A phenylalanine on a loop of the target, a DinB superfamily protein from Dyadobacter, offers its ring to two helices of a 94-residue minibinder. All structures and binding outcomes described here are computed predictions, not measurements.

Target sequence: MNKEVLIALFSRDLQKLRKEIESYHSESALWVRLPGTINPGGNLCQHLIGNLRTFVGLALGGHAYVRDRDAEFGQRTFSQQQLLAELDVLHEIVMGTLEQLDDEKMSGEYPRSVLDMFPEQPVQLVLCHLLTHLSLHLGQINYHRRWINQTQAVQP

Starting binder sequence: HSSPRAFAAAMEFDYMVDDLYMEAMNLIGSPEEYEEAREIDDYARRELKQLYRKYLASSSSDDSEDAEEEFLENLARLAQEVAELFFDLRRRSR

In silico complex, binder last:
């Protein structure tokens, strides 16, 4: 796996994520649940931050982080401006971590201390999964933002 | 040891559970319902871990192709069960 390809794709998608969060027309829009099954963009963003801080920053980069998955999913932990700041930190951590990986680490086993459920997975495979996960939720956030910004729907 | 196909299926299961759990955490308003959602999430994670460990143990033998197919079949049944559990909880919540 060419790490320059992973770096380019993560950088692109993290920048797009920041742009999506910035583009919500109001603070409350981040947290509106749309009818049906779509999770609010704010919670999806908090989830991506916690996920990547854990599985890239902590596991591969040694950046200490304590994840609170329930808060990601069910609370308004960060304001819009705080989310943008967290995304800036995340971008720096993810890019810095990926730059430090060499070919041996990329083909080696992902740390079991973080991924104990699925032992013996190559780091590069886990990174591909994390990239697809980021892109999946980025698409969900894009759809949520487009809908809520246009309708200005305000939940009571 | 493990195949990319089995890992990809396991990750798809993880995607499903995260999505349903996050949806539940946004809809539920009582401590009892929160505990139920957490119990379903814990169940899903525990069962996936057991299925994957069993698959890995079996895949190290001459039966590796059968082990992968058994894992995928059992995973599909687990996914259906977990989705139904979250659906039932969501229906009862509101």
């Amino acid at each position: 796996m060419n790490k320059e390809v992973l770096i380019a794709l993560f950088s692109r998608d993290l920048q797009k994520l920041r742009k999506e969060i910035e583009s919500y027309h109001s603070e409350s829009a981040l947290w509106v649940r749309l009818p049906g099954t779509i999770n609010p963009g704010g919670n999806l963003c908090q989830h991506l931050i916690g996920n990547l801080r854990t599985f890239v920053g902590l596991a591969l980069g040694g950046h200490a982080y304590v994840r609170d998955r329930d808060a990601e999913f069910g609370q308004r932990t960060f304001s819009q401006q705080q989310l943008l700041a967290e995304l800036d930190v995340l971008h720096e951590i993810v890019m810095g971590t990926l730059e430090q990986l060499d070919d041996e680490k990329m083909s080696g086993e992902y740390p079991r201390s973080v991924l104990d459920m699925f032992p013996e997975q190559p780091v590069q495979l886990v990174l591909c999964h994390l990239l697809t996960h980021l892109s999946l939720h980025l698409g969900q956030i894009n759809y949520h933002r487009r809908w809520i910004n246009q309708t200005q729907a305000v939940q009571p | 040891h493990s195949s990319p196909r089995a890992f990809a299926a396991a990750m798809e299961f993880d995607y499903m559970v995260d999505d349903l759990y996050m949806e539940a955490m946004n809809l539920i308003g009582s401590p009892e319902e929160y505990e139920e959602a957490r119990e379903i999430d814990d169940y899903a994670r525990r069962e996936l871990k057991q299925l994957y460990r069993k698959y890995l143990a079996s895949s190290s033998s001459d039966d590796s192709e059968d082990a992968e197919e058994e894992f995928l079949e059992n995973l599909a049944r687990l996914a259906q069960e977990v989705a139904e559990l979250f659906f039932d909880l969501r229906r009862r919540s509101r």

Each round alters the parent sequence, the best design so far, and changes carry forward only where stated. Residues belong to the binder unless assigned to the target.

## Round 1: Leu48, Arg53

Leu48 to Arg with Arg53 to Lys is likely a large setback. Arg48 still lies against target Met117 and Phe118, but brings charge to a nonpolar patch. Lys53 loses the hydrogen bond to the target's Asp116 backbone. Either could contribute.

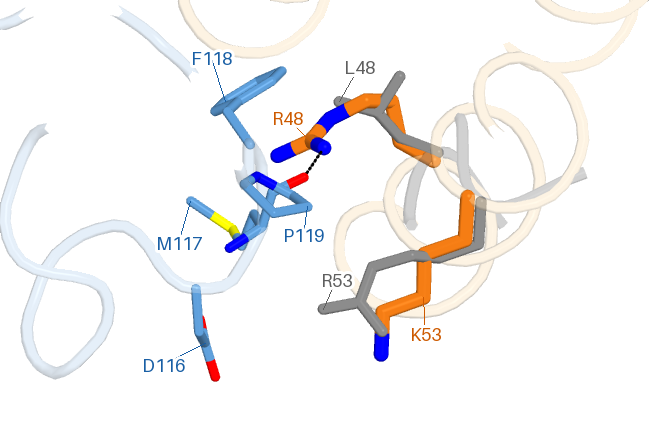
Leu48 to Arg and Arg53 to Lys near target Asp116, Met117 and Phe118, with old side chains gray, new ones orange and target residues blue. The close-ups each come from a single predicted structure, whose polar contacts are dashed; the discussion ignores those that don't recur across predictions.

## Round 2: Tyr21, Arg38

Against the target, the form with Tyr21 to Phe and Arg38 to Tyr is predicted to perform worse than the parent sequence. Removing the Tyr21 hydroxyl removes a hydrogen bond to target Asp70. Tyr38 bonds to that aspartate instead, apparently without compensating.

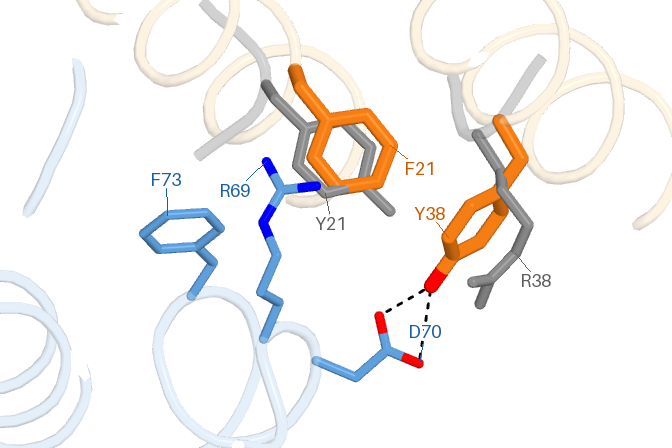
Tyr21 to Phe and Arg38 to Tyr beside target Arg69, Asp70 and Phe73.

## Round 3: Phe7, Tyr15, Leu27

Together, Phe7 to Ile, Tyr15 to Ala and Leu27 to Pro appear to compromise predicted binding severely. The original residues touch target Phe118, His133 and Arg33 respectively, among others. The variant cannot be placed reliably, so its contacts offer no explanation.

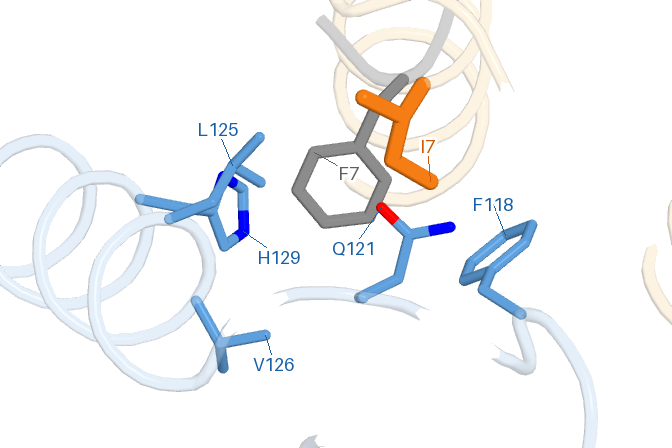
Phe7 to Ile near target Phe118, Leu125 and His129.

## Round 4: Phe7, Met22

Phe7 to Met with Met22 to Phe is likely a setback. Met7 keeps the phenylalanine's partners. Met22 reaches target Asn39, Asn43, Leu44, His47 and Phe73, whereas Phe22 reaches only the last, suggesting that a flexible chain fits this pocket better than a rigid ring.

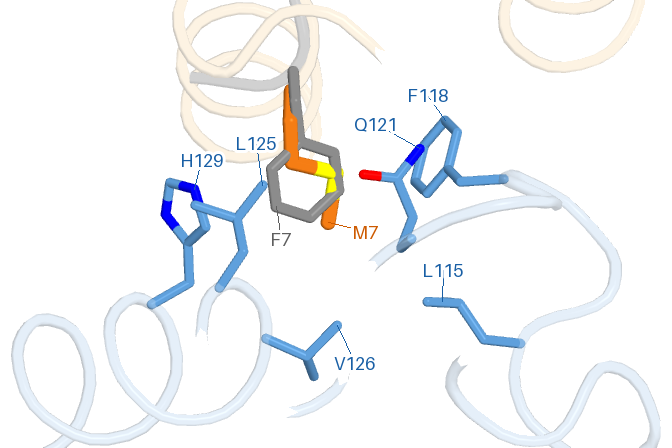
Phe7 to Met among target Leu115, Phe118 and Leu125.

## Round 5: Phe7, Arg45, Tyr52

The form with Phe7 to Met, Arg45 to Asp and Tyr52 to Trp is predicted to perform far worse than the parent sequence. Met7 again preserves its contacts, and Asp45 removes a positive charge beside target Arg69. However, Trp52 loses tyrosine's hydrogen bond to target Gln121, and Leu56 leaves target Pro119, perhaps outweighing that relief.

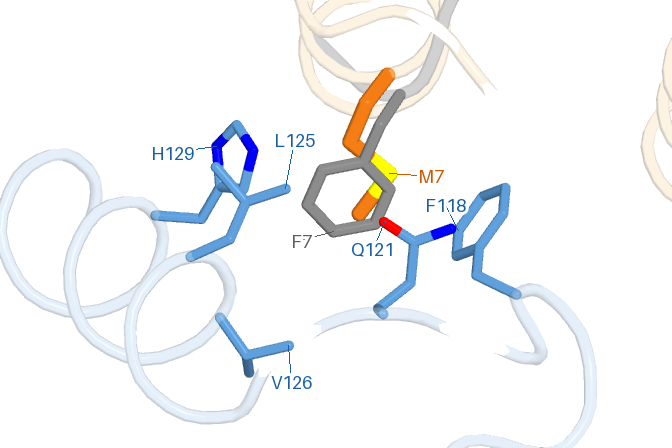
Phe7 to Met beside target Phe118, Gln121 and His129.

## Round 6: His1, Glu23

His1 to Ser with Glu23 to Asn appears to boost predicted binding, and both enter the parent sequence. Ser1 largely gives up contact with target Glu120. Asn23 keeps the backbone hydrogen bond to target Asn39 and adds contact with target Thr37, so a shorter, neutral side chain may suit this loop.

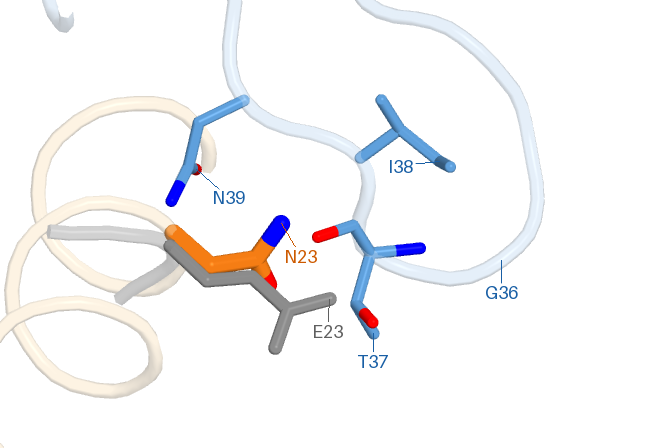
Glu23 to Asn beside target Thr37 and Asn39.

## Round 7: Ala8, Asn23, Arg90

Combining Ala8 to Ile, Asn23 to Ala and Arg90 to Val is likely a step backward. Ala23 retains the backbone bond but no longer reaches target Thr37, while positions 8 and 90 lose only glancing contacts. Tyr34 also loses a hydrogen bond to target Asp70, so the cost may be shared.

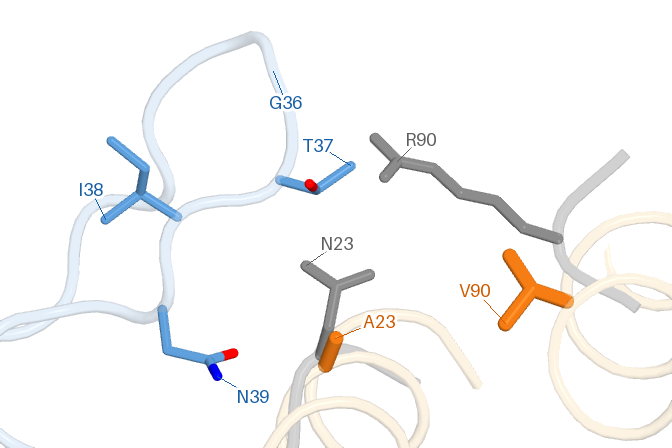
Asn23 to Ala and Arg90 to Val near target Gly36, Thr37 and Asn39.

## Round 8: Phe7, Met22

Against the target, the form with Phe7 to Glu and Met22 to Thr is expected to fare far worse than the parent sequence. No dependable bound structure emerges. Both original side chains nestle among several target residues, where a charge or a short polar group plausibly fits poorly.

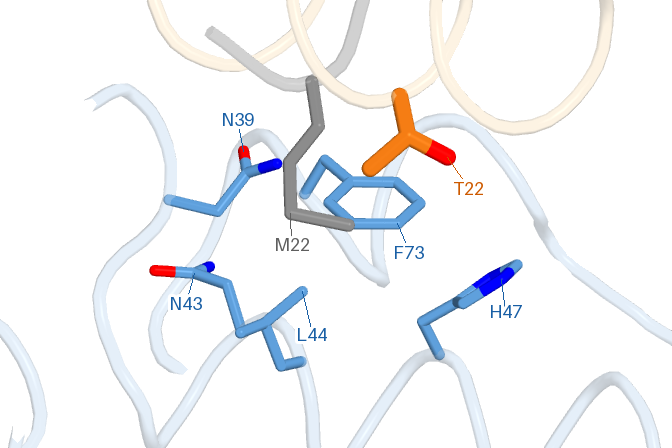
Met22 to Thr near target Leu44, His47 and Phe73.

## Round 9: Met11, Asn26

Met11 to Asn with Asn26 to Trp appears to weaken computed binding greatly. Asn11 gains a hydrogen bond to target His129 but leaves target Phe118. Trp26 reaches target Asn43 but loses hydrogen bonds to target Arg33 and Phe73. Met22 and Asn23 also shed contacts, possibly displaced by the bulky ring.

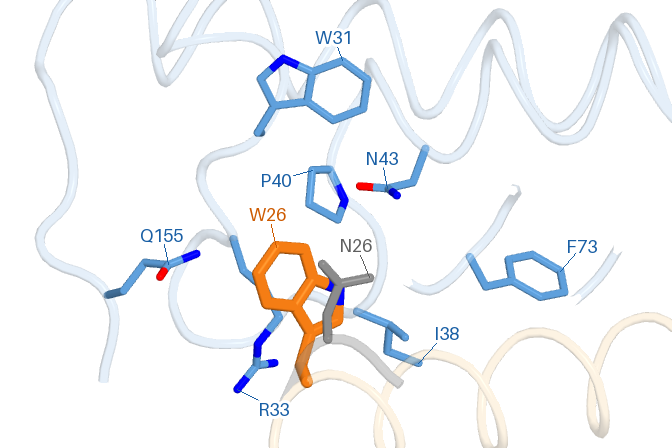
Asn26 to Trp among target Arg33, Pro40, Asn43 and Phe73.

## Round 10: Ser2, Tyr21

Ser2 to Gln with Tyr21 to His is likely a wash, and the parent sequence stays. Gln2 adds a hydrogen bond to the target's Pro119 backbone, while His21 keeps target Phe73 but loses target Arg69 and Asp70. Gains and losses may cancel.

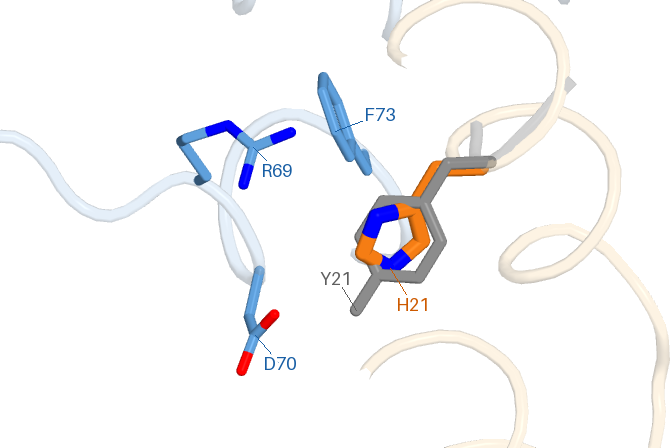
Tyr21 to His beside target Arg69, Asp70 and Phe73.

## Round 11: Asp14, Lys49

The form with Asp14 to Ile and Lys49 to Glu is predicted to outperform the parent sequence and replaces it. Asp14 only grazes target Phe118, whereas Ile14 rests against it, plausibly a better chemical match for the ring. Position 49 touches target Met117 with either charge, and the two effects are not separated.

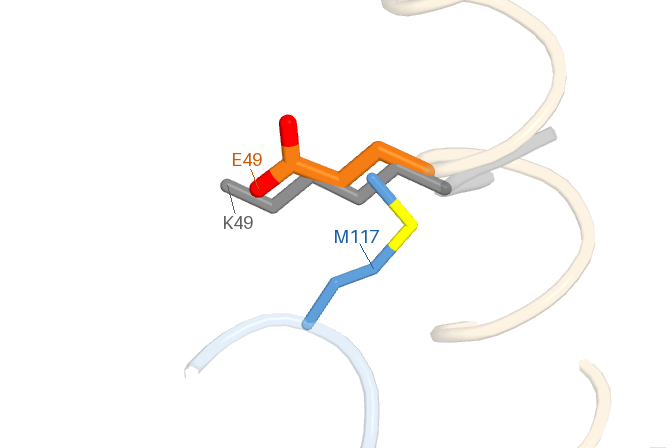
Lys49 to Glu beside target Met117.

## Round 12: Tyr15, Leu27, Leu72

Tyr15 to Asn, Leu27 to Ala and Leu72 to Gln together appear to strengthen modelled binding, and all carry forward. Asn15 largely withdraws from target His129 and His133, and position 72 has no lasting target contact. As Ala27 recedes from target Arg33, Asn23 and Asn26 form new hydrogen bonds to that arginine, which may explain the gain.

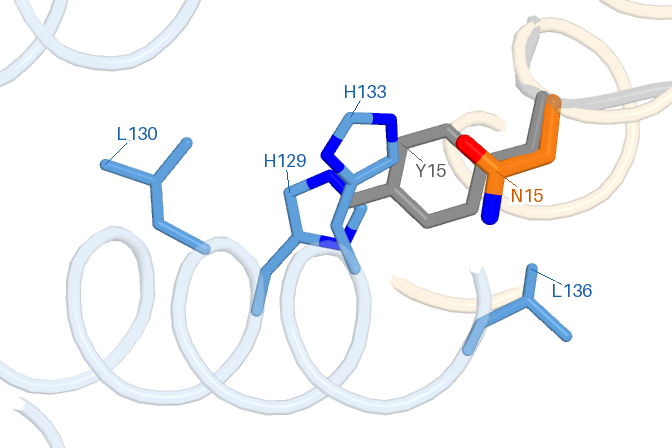
Tyr15 to Asn near target His129, His133 and Leu136.

## Round 13: Phe7, Tyr21

Phe7 to His with Tyr21 to Asn is likely a major setback. The binder's placement becomes uncertain, leaving the new contacts unknown. Smaller, more polar residues may fail to replace Phe7 against target Phe118 and Leu125, or Tyr21 against target Arg69 and Phe73.

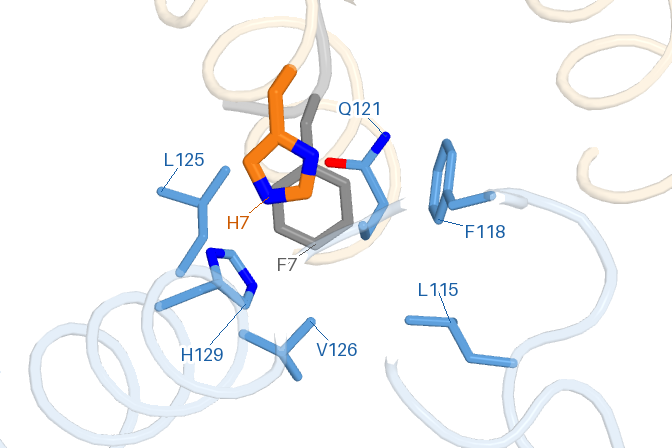
Phe7 to His near target Leu115, Phe118 and Leu125.

## Round 14: Met25, Ala27

The form with Met25 to Leu and Ala27 to Asn is predicted to perform on a par with the parent sequence, which is retained. Leu25 keeps target Asp70 but loses target Phe73, and position 27 still only skims target Arg33. Asn23 and Asn26 rearrange their hydrogen bonds, apparently with little net effect.

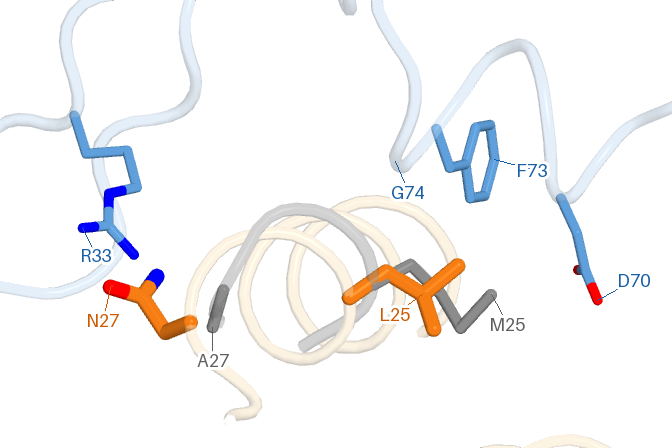
Met25 to Leu and Ala27 to Asn near target Arg33, Asp70 and Phe73.

## Round 15: Phe7, Leu48

Phe7 to Tyr with Leu48 to Glu appears to reduce predicted binding sharply. Tyr7 loses target Leu115 and Val126, and Glu48 loses target Met117. Both bring polar groups to nonpolar surfaces, where shedding water is probably costly. Asn23 also loses target Arg33 and Thr37.

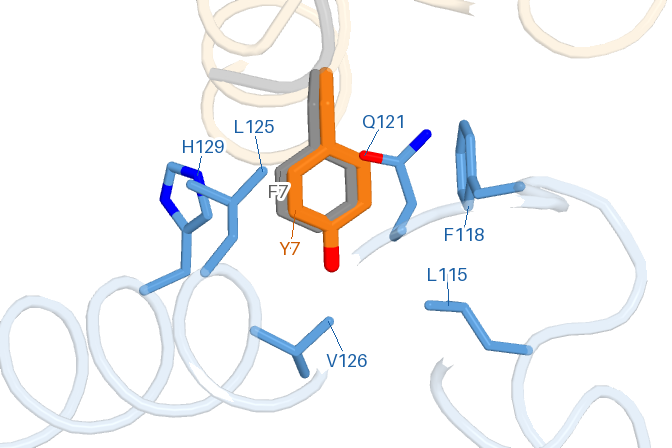
Phe7 to Tyr among target Leu115, Phe118 and Val126.

## Round 16: Asp41, Tyr52

Asp41 to Thr with Tyr52 to Thr is likely a setback. Thr41 loses the salt bridge to target Arg69, while Thr52 still touches target Phe118 but loses the hydrogen bond to target Gln121. Either missing polar interaction could matter.

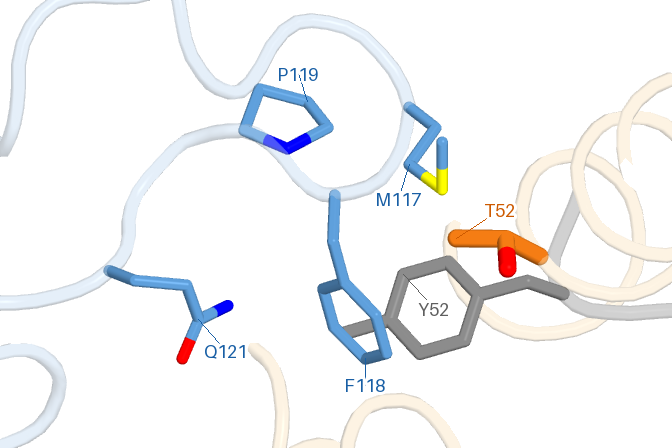
Tyr52 to Thr beside target Phe118 and Gln121.

## What the predictions favor

The best design comes from round 12. It has a confidently modelled interface and is predicted to bind far better than the starting design.

Final binder sequence: SSSPRAFAAAMEFINMVDDLYMNAMNAIGSPEEYEEAREIDDYARRELEQLYRKYLASSSSDDSEDAEEEFQENLARLAQEVAELFFDLRRRSR

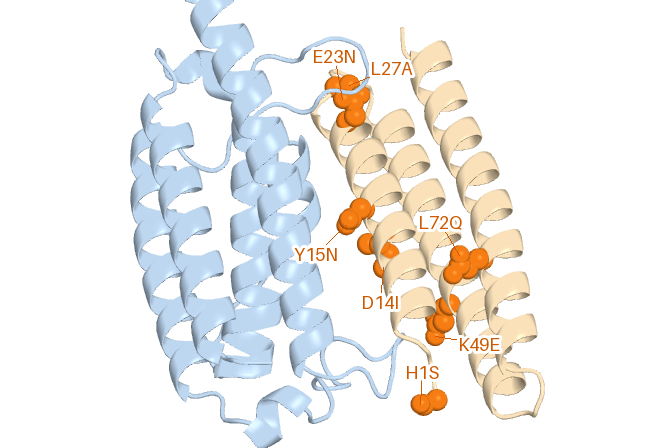
The final complex, with the target pale blue, the binder pale orange and side chains that differ from the start as orange spheres.

Around target Met117 and Phe118, the predictions favor a nonpolar surface built from Phe7, Ala10, Met11, Ile14 and Leu48, with Tyr52 adding a hydrogen bond to target Gln121. Near target Phe73, they favor flexible Met22 and aromatic Tyr21, with acidic Asp18 and Asp41 facing target Arg69. Beside target Arg33 and Asn39, they favor the small amides Asn23 and Asn26. Large side chains seem unnecessary at positions 15 and 27.

The predictions argue against polar or charged replacements at 7, 11 and 48, bulky rings at 22 and 26, and losing the polar interactions at 41 and 52. Because every round combines changes, each positional preference remains an inference.